# A nanobody against the helical face of chorismate mutase

A helical surface that mixes greasy side chains with serines and charges poses a problem of balance: a binder has to cover the hydrocarbon without burying polar groups that have no partner. Here that surface belonged to a bacterial chorismate mutase, and the binder was a 118-residue nanobody. All structures and binding outcomes below were computed, and none was measured.

Target sequence: MPLAPDACSNLDEIRTGMDAIDREIVALIARRVDYVRNAAKFKTSSANVAAPDRVAAVLKTRREWAEAAGLSGEVIEGLYRDLVSYSVSEEHKRWLELNPQG

Starting nanobody: QVQLVESGGGLVQPGGSLRLSCAASGFTGTININNWYRQVPGQGLEWVTSIYKHGGTEYADSVKGRFTVSRDNPKSTVSLQMNSLKPEDTGVYYCMAIDWGYYLTLHWGQGTQVTVSS

Co-folded model of the target and the binder:
Amino acid sequence: MPLAPDACSNLDEIRTGMDAIDREIVALIARRVDYVRNAAKFKTSSANVAAPDRVAAVLKTRREWAEAAGLSGEVIEGLYRDLVSYSVSEEHKRWLELNPQG
Amino acid sequence: QVQLVESGGGLVQPGGSLRLSCAASGFTGTININNWYRQVPGQGLEWVTSIYKHGGTEYADSVKGRFTVSRDNPKSTVSLQMNSLKPEDTGVYYCMAIDWGYYLTLHWGQGTQVTVSS
């Protein structure tokens, strides 16, 4: 475990902590994408892959979670918009593999 | 209204090159993800390449090193440079967009034919 942020004594210790956290973030993003790709087999059409009601709910709650954690809801929602569009693209690629006639 | 229009397809000999364009209109801002798909005769749609809002690109293994996707934001176009073309590249090439308006939505163009044949 890296040092707590306020316990760091120099920039190298800060960077070690950031690198450790970023490895976890990337791994969790990969797990999330895997769940989204595996949702493809339950979708009946290309239009259903985007899941607009679910996506709207996701953005709303992630904004709320960000604000509760002392972060900008707007900035975090922007990150999730990018993450969602990437994962929906990955799901759609998988859906077309399963449904090659569209 | 949101529209994608592909152009630049045609007949080319093996080893030749083509440049496809996808003109986008009606979108507000930079499109989040542009994908190129192709429909090869006798097969379903096959993903070819993606270009992301922030400039990152990905390619199918079958086209890496031969195809290059790019975006010209002032012109609202996405281009696909196809080099060292093979008969296997024959198909209808579709531009697709995944974009945030009020909702996250998927949009397709009508396609452009690419034929690689002696």

Numbering runs sequentially along each chain rather than following an antibody scheme. Each mutant was built on the running best and compared with it, beginning with the starting nanobody. Substitutions always refer to the binder.

## CDR1 and CDR2 along the target helix

G29→S + T30→S changed two CDR1 residues that had no steady contact with the target. The predicted verdict was an impaired binder. Neither serine made a steady contact either. Elsewhere, binder N32 and Y37 gained contacts while M96 and W108 lost some, so any effect was probably indirect, perhaps through loop shape.

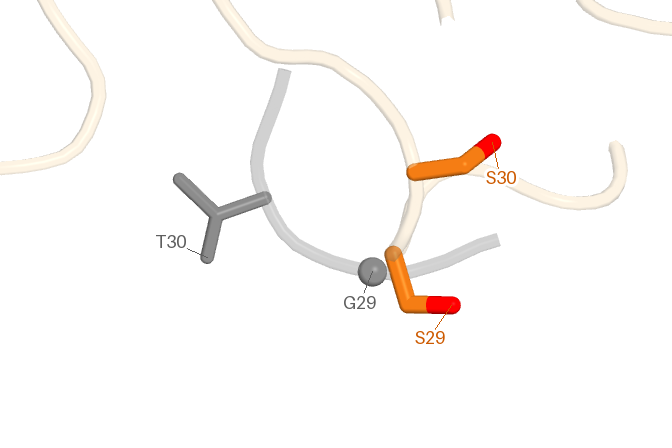
G29→S + T30→S, with no target residue near enough to draw; in close-ups, old side chains are gray, new ones orange and target residues blue. Only one of the repeated predictions is pictured each time, with dashes for its possible hydrogen bonds; the text counts only contacts that most of the models share.

I33→L + S50→Q replaced a CDR1 isoleucine resting on target S85 and a CDR2 serine hydrogen-bonded to target K93. Adding the pair was expected to weaken binding. The complex could not be modelled reliably. Altered branching at 33 or extra length at 50 may have spoiled a close fit.

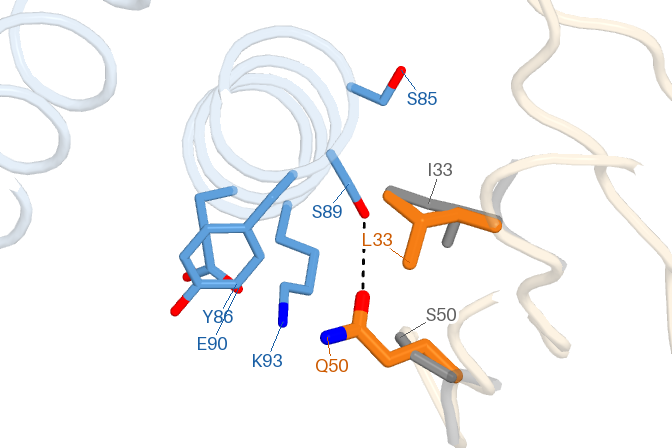
I33→L + S50→Q beside target S85, Y86, S89, E90 and K93.

In H54→R + I98→L, the CDR2 histidine had hydrogen-bonded to target D82, and the CDR3 isoleucine had lain against target S89. Predicted binding moved neither up nor down appreciably, and the starting design stayed. R54 formed a salt bridge with D82, and L98 spread over target S85, V88 and S89, while binder M96 lost target H92. The added contacts brought no net benefit.

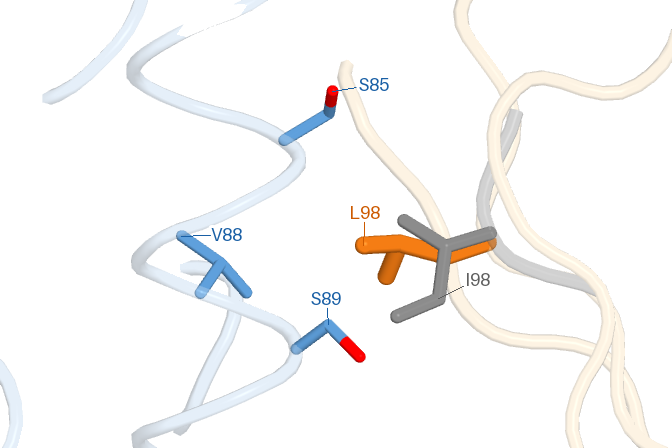
I98→L beside target S85, V88 and S89.

## CDR3 and the neighboring loops

I33→H + W100→M + L106→Q altered the contact with target S85 and two CDR3 positions. W100 had covered target V55, L59, R81 and V84 and hydrogen-bonded to the R81 backbone, while L106 had leaned on target H92. Incorporating these was predicted to reduce affinity sharply. No dependable pose emerged. Losing a broad ring and making two greasy positions polar probably stripped away nonpolar contact, though the effects could not be separated.

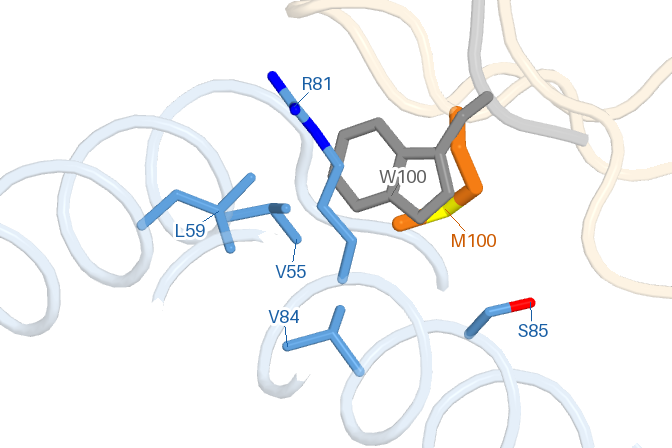
W100→M among target V55, L59, R81, V84 and S85.

I33→Y + Y103→M put a ring where isoleucine had met target S85 and removed a CDR3 ring that had rested on target P52. The combination was computed to be unfavorable. The binder's placement became uncertain. Tyrosine may have been too bulky so near the helix, but it was not tested alone.

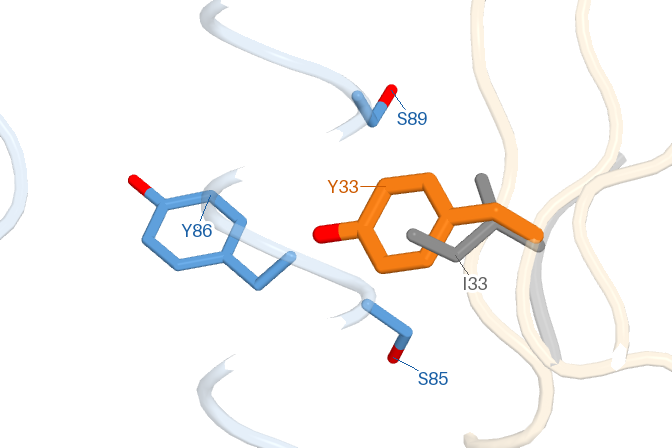
I33→Y beside target S85, Y86 and S89.

N34→T + Y102→D + Y103→G changed one CDR1 and two CDR3 residues, of which only Y103 had a steady partner, target P52. The modelled verdict was an improved binder, and this mutant became the running best. None of the new residues held a steady contact. Binder N32 gained a hydrogen bond to target S85, and W100 lost its bond to the target R81 backbone. The P52 contact was evidently dispensable. Shedding two rings may have let CDR3 settle differently, but the contacts did not explain the gain.

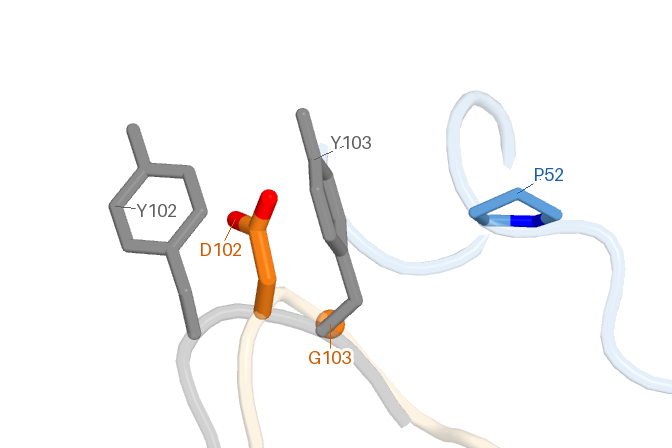
Y102→D and Y103→G near target P52.

K53→L + I98→P + L106→V replaced a CDR2 lysine then salt-bridged to target D82, along with the residues touching target S89 and H92. These were expected to make binding much weaker. No trustworthy complex was obtained. The lost charge, proline's constraint on the backbone and valine's shorter reach were all plausible causes.

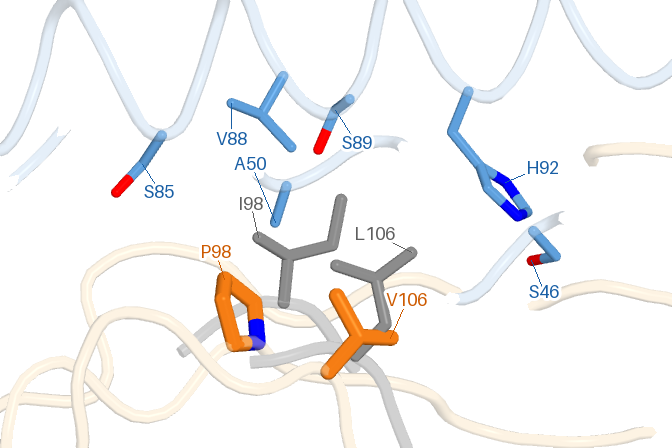
I98→P and L106→V near target S46, A50, S85, V88, S89 and H92.

N32→G + I98→L removed a CDR1 side chain that both lay against and hydrogen-bonded to target S85, and changed the isoleucine on target S89. The predicted direction was downward. G32 only grazed S85, and binder I33 and L104 lost it too, although W100 gained a hydrogen bond there. L98 covered target V88 and S89. Since I98→L had already appeared in a neutral mutant, the missing asparagine was the likelier cause.

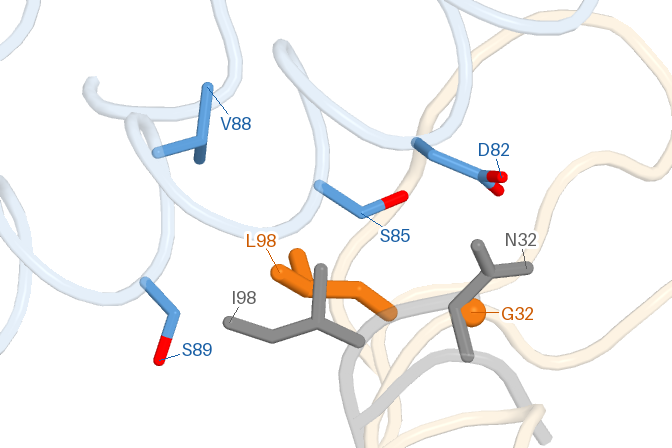
N32→G + I98→L near target D82, S85, V88 and S89.

## The charged edge and the middle of the helix

Y52→D + E58→K changed two CDR2 residues. Y52 had lain on target Y86, and E58 had paired with target K93 while sitting near the like-charged target E90. Incorporating both was predicted to cut affinity severely. The model found no convincing arrangement. K58 might have suited E90 but would have faced K93, and D52 traded an aromatic contact for a charge near an acidic stretch.

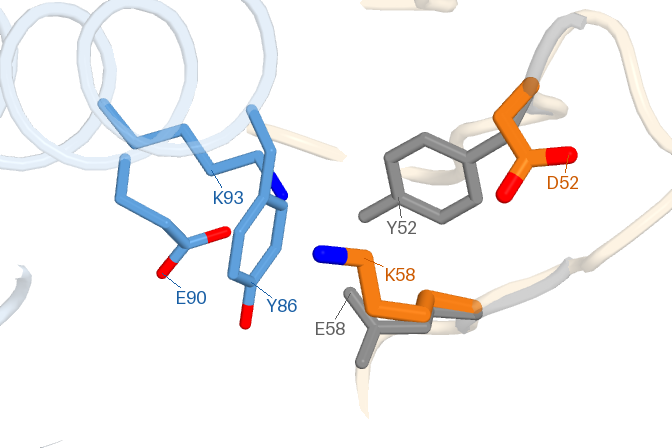
Y52→D + E58→K, laid onto the earlier pose, with target Y86, E90 and K93.

I33→N + N35→Q + L106→W altered the isoleucine on target S85 and S89, the CDR1 asparagine hydrogen-bonded to S89, and the leucine on target H92. The set was computed to be strongly unfavorable. N33 bonded to the S85 backbone and W106 reached target V49, V88 and H92, but Q35 scarcely met S89. The new contacts apparently could not offset a disturbed fit around S89, or the tryptophan was itself too large.

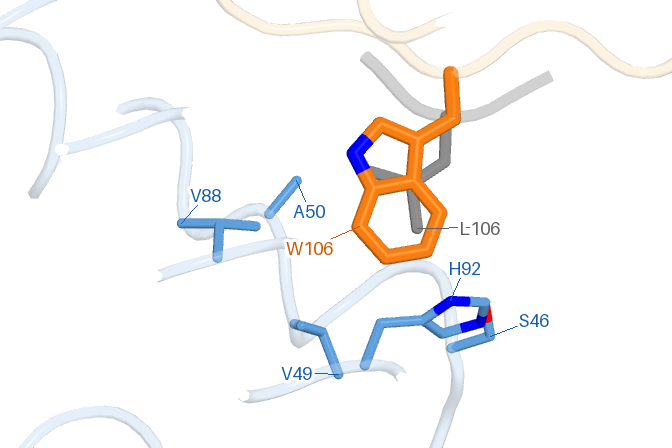
L106→W among target S46, V49, A50, V88 and H92.

E58→D + I98→L shortened the acid between target E90 and K93 and again changed the residue on target S89. The predicted verdict was a roughly equivalent binder, so it was not adopted. D58 had no steady contact, and L98 lay on target V88 and S89. Giving up an attraction and a repulsion together may have roughly cancelled out.

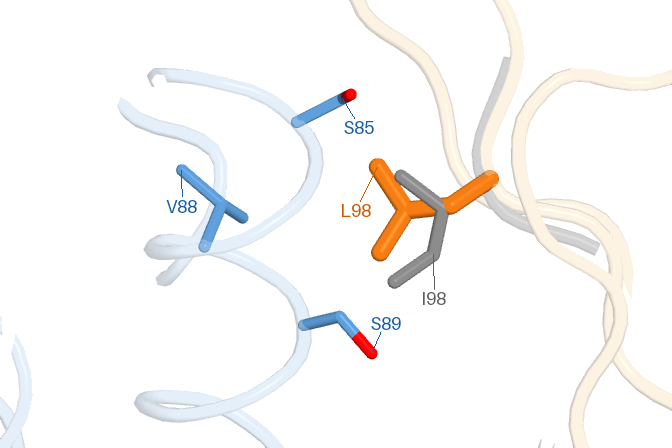
I98→L against target S85, V88 and S89.

T30→S + H54→R changed CDR1 and CDR2 residues that had no steady partner in the running best. Adding them was expected to make little difference to binding, and they were not kept. S30 stayed out of contact, while R54 again bridged to target D82. That pair may have added little because it was exposed to water, or because binder K53 already served D82.

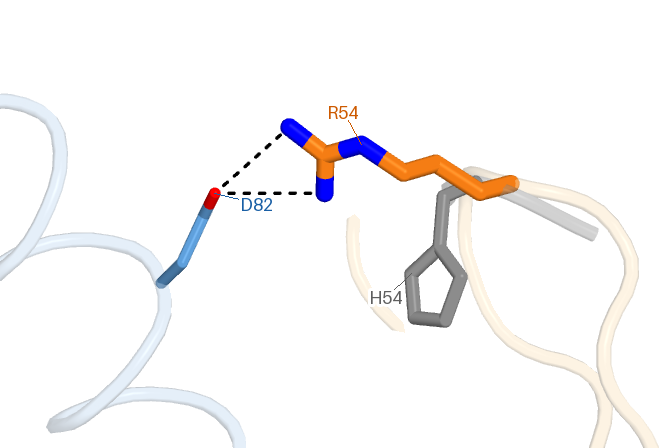
H54→R beside target D82.

Y52→R + K53→R + I98→D replaced the residues meeting target Y86, D82 and S89, respectively. Predicted binding went steeply downward. The pose could no longer be trusted. R53 kept its positive charge, so the likelier problems were the lost ring at 52 and a carboxylate, which is costly to bury, at 98.

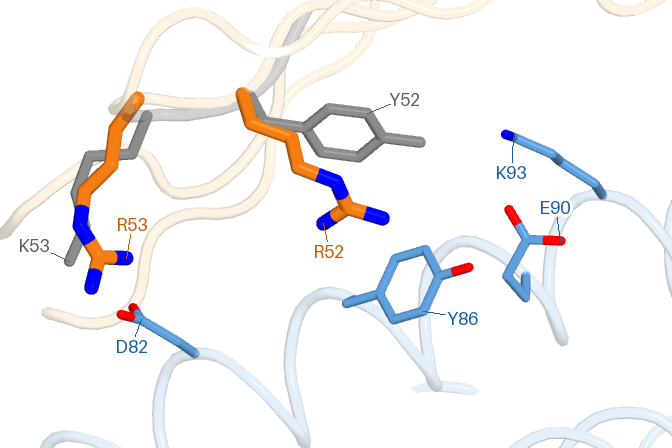
Y52→R and K53→R, laid onto the earlier pose, with target D82, Y86, E90 and K93.

## The patch around target V55 and L59, and its surroundings

W100→Y + L106→N changed the tryptophan on target V55, L59, R81 and V84 and the leucine on target H92. Incorporating them was predicted to reduce affinity greatly. No well-defined complex resulted. Tyrosine offers less nonpolar surface than tryptophan, and asparagine is short and polar, so both patches may have been left poorly covered.

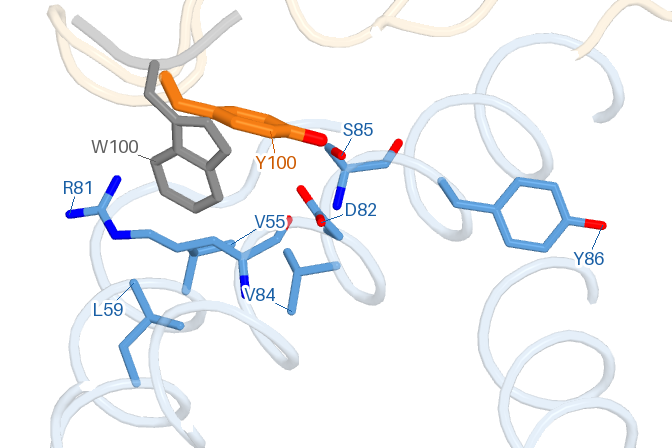
W100→Y, laid onto the earlier pose, with target V55, L59, R81 and V84.

I33→E + W100→Y paired the same ring change with an acid in place of the isoleucine on target S85 and S89. The pairing was computed to be highly unfavorable. The binding mode was again unresolved. Every mutant lacking W100 had fared badly, suggesting that the large ring mattered, but here a charge pressed against the helix could also have been responsible.

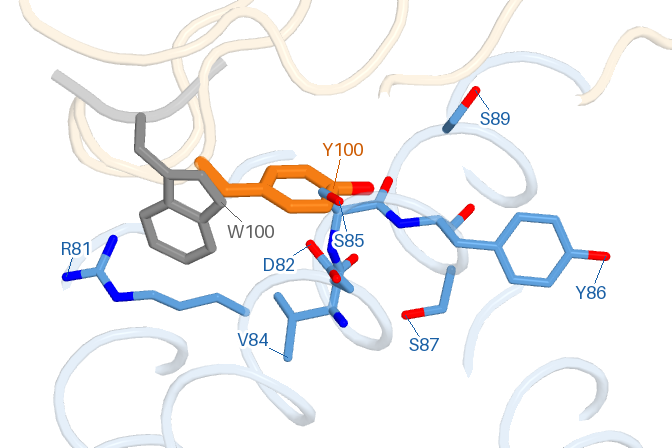
W100→Y, laid onto the earlier pose, with target R81, D82, V84 and S85.

N32→E + Y52→W enlarged the residues touching target S85 and Y86. The modelled verdict was a badly impaired binder. No reliable geometry was found. Glutamate cannot donate a hydrogen bond as asparagine does and would have approached the acidic target D82, while tryptophan may have crowded Y86.

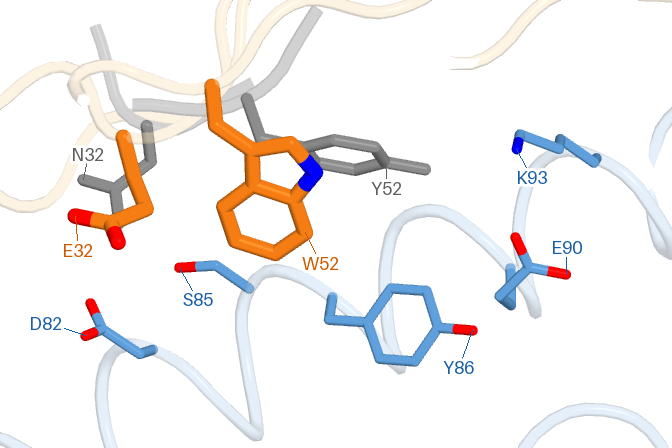
N32→E + Y52→W near target D82, S85 and Y86.

D99→A + G101→E changed the CDR3 residues on either side of W100, neither in steady contact with the target. Adding them was expected to make binding tighter, and the mutant became the running best. Neither new residue had a steady partner, but binder N32 gained a hydrogen bond to target D82. Moving the negative charge and replacing a flexible glycine may have favored the bound loop shape, although the contacts left the cause open.

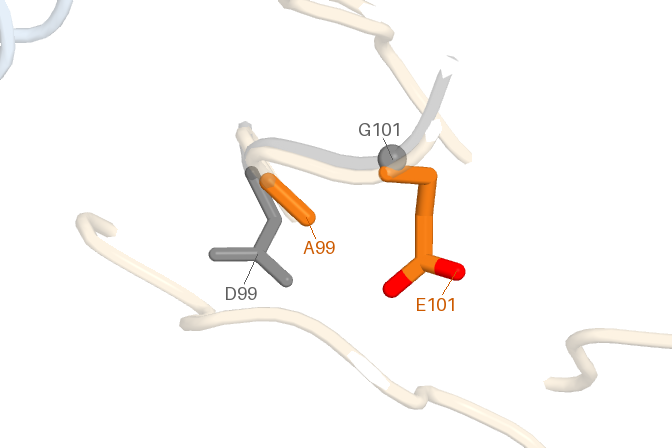
D99→A + G101→E, with no target residue near enough to draw.

## The surface around target H92

M96→I + L106→I changed two CDR3 residues that both lay against target H92. The predicted direction was upward, and the pair was carried into the running best. Both isoleucines kept H92, and I106 also reached target V49 and A50. Binder W108 gained a hydrogen bond to target S46, whereas Y37 lost its bond to H92, Y52 left target Y86, and E58 lost its salt bridge to target K93. Branched side chains of similar size probably fitted this patch better, though neither substitution was tested alone.

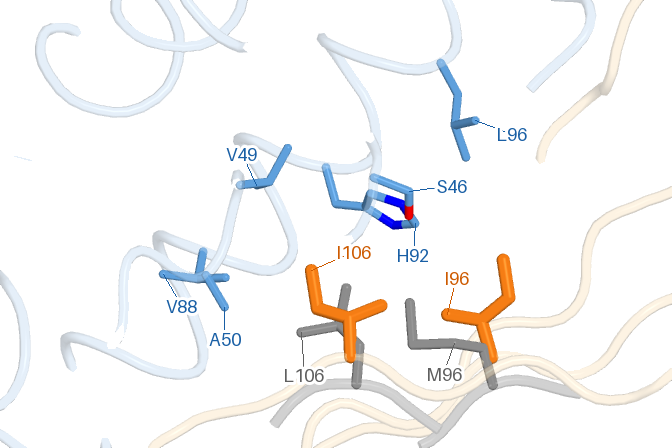
M96→I + L106→I among target S46, V49, A50, V88, H92 and L96.

I96→Q + T105→I replaced the isoleucine on target H92 and a CDR3 threonine that only brushed target A50. Incorporating them was predicted to reduce affinity, so they were dropped. Q96 hydrogen-bonded to H92 and I105 made no steady contact, while binder I33, S50 and L104 each lost a contact. The hydrogen bond may have been a poor exchange for nonpolar packing.

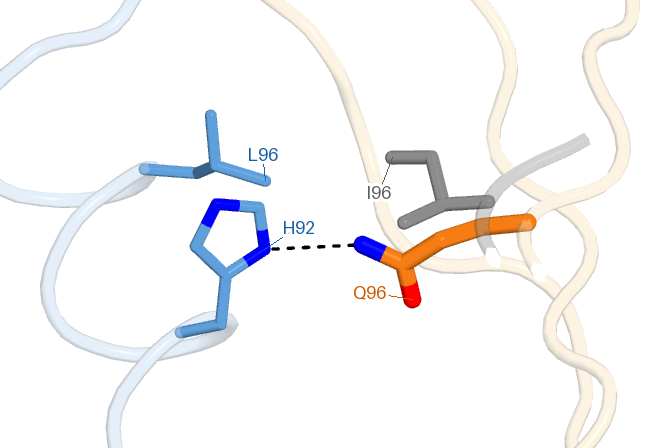
I96→Q beside target H92 and L96.

## The interface as a whole

The best design carried N34→T + M96→I + D99→A + G101→E + Y102→D + Y103→G + L106→I. It had a confidently modelled interface and was predicted to bind far better than the starting nanobody.

Final nanobody: QVQLVESGGGLVQPGGSLRLSCAASGFTGTINITNWYRQVPGQGLEWVTSIYKHGGTEYADSVKGRFTVSRDNPKSTVSLQMNSLKPEDTGVYYCIAIAWEDGLTIHWGQGTQVTVSS

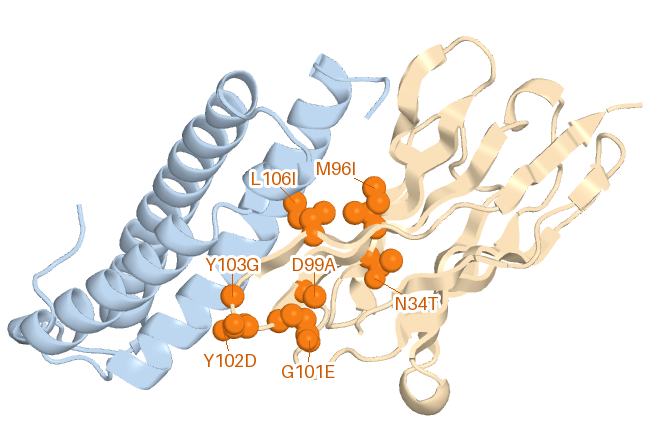
The final complex, with the target pale blue, the binder pale orange and side chains that differ from the start as orange spheres.

The predictions favored a largely nonpolar CDR3 face: tryptophan at 100 over target V55, L59 and R81, leucine at 104 on target V84 and V88, isoleucine or leucine at 98 on target S89, and isoleucines at 96 and 106 around target H92. Binder I33 added packing on S89. Short polar groups suited the rest of the helix, with binder N32 bonding to target D82 and S85, N35 to S89 and S50 to K93, while K53 paired with D82. Framework residues Y37, W47 and W108 covered the helix end at target H92, K93 and L96, and binder L45 made a backbone hydrogen bond to target P100.

The predictions disfavored mutants that shrank W100, replaced N32, I33 or Y52, or put polar groups at 96, 98 or 106, although these substitutions always came with others. An extra salt bridge to target D82 brought no computed gain. The noncontacting positions were worth varying, since two of the improvements came from residues that ended up with no steady contact with the target.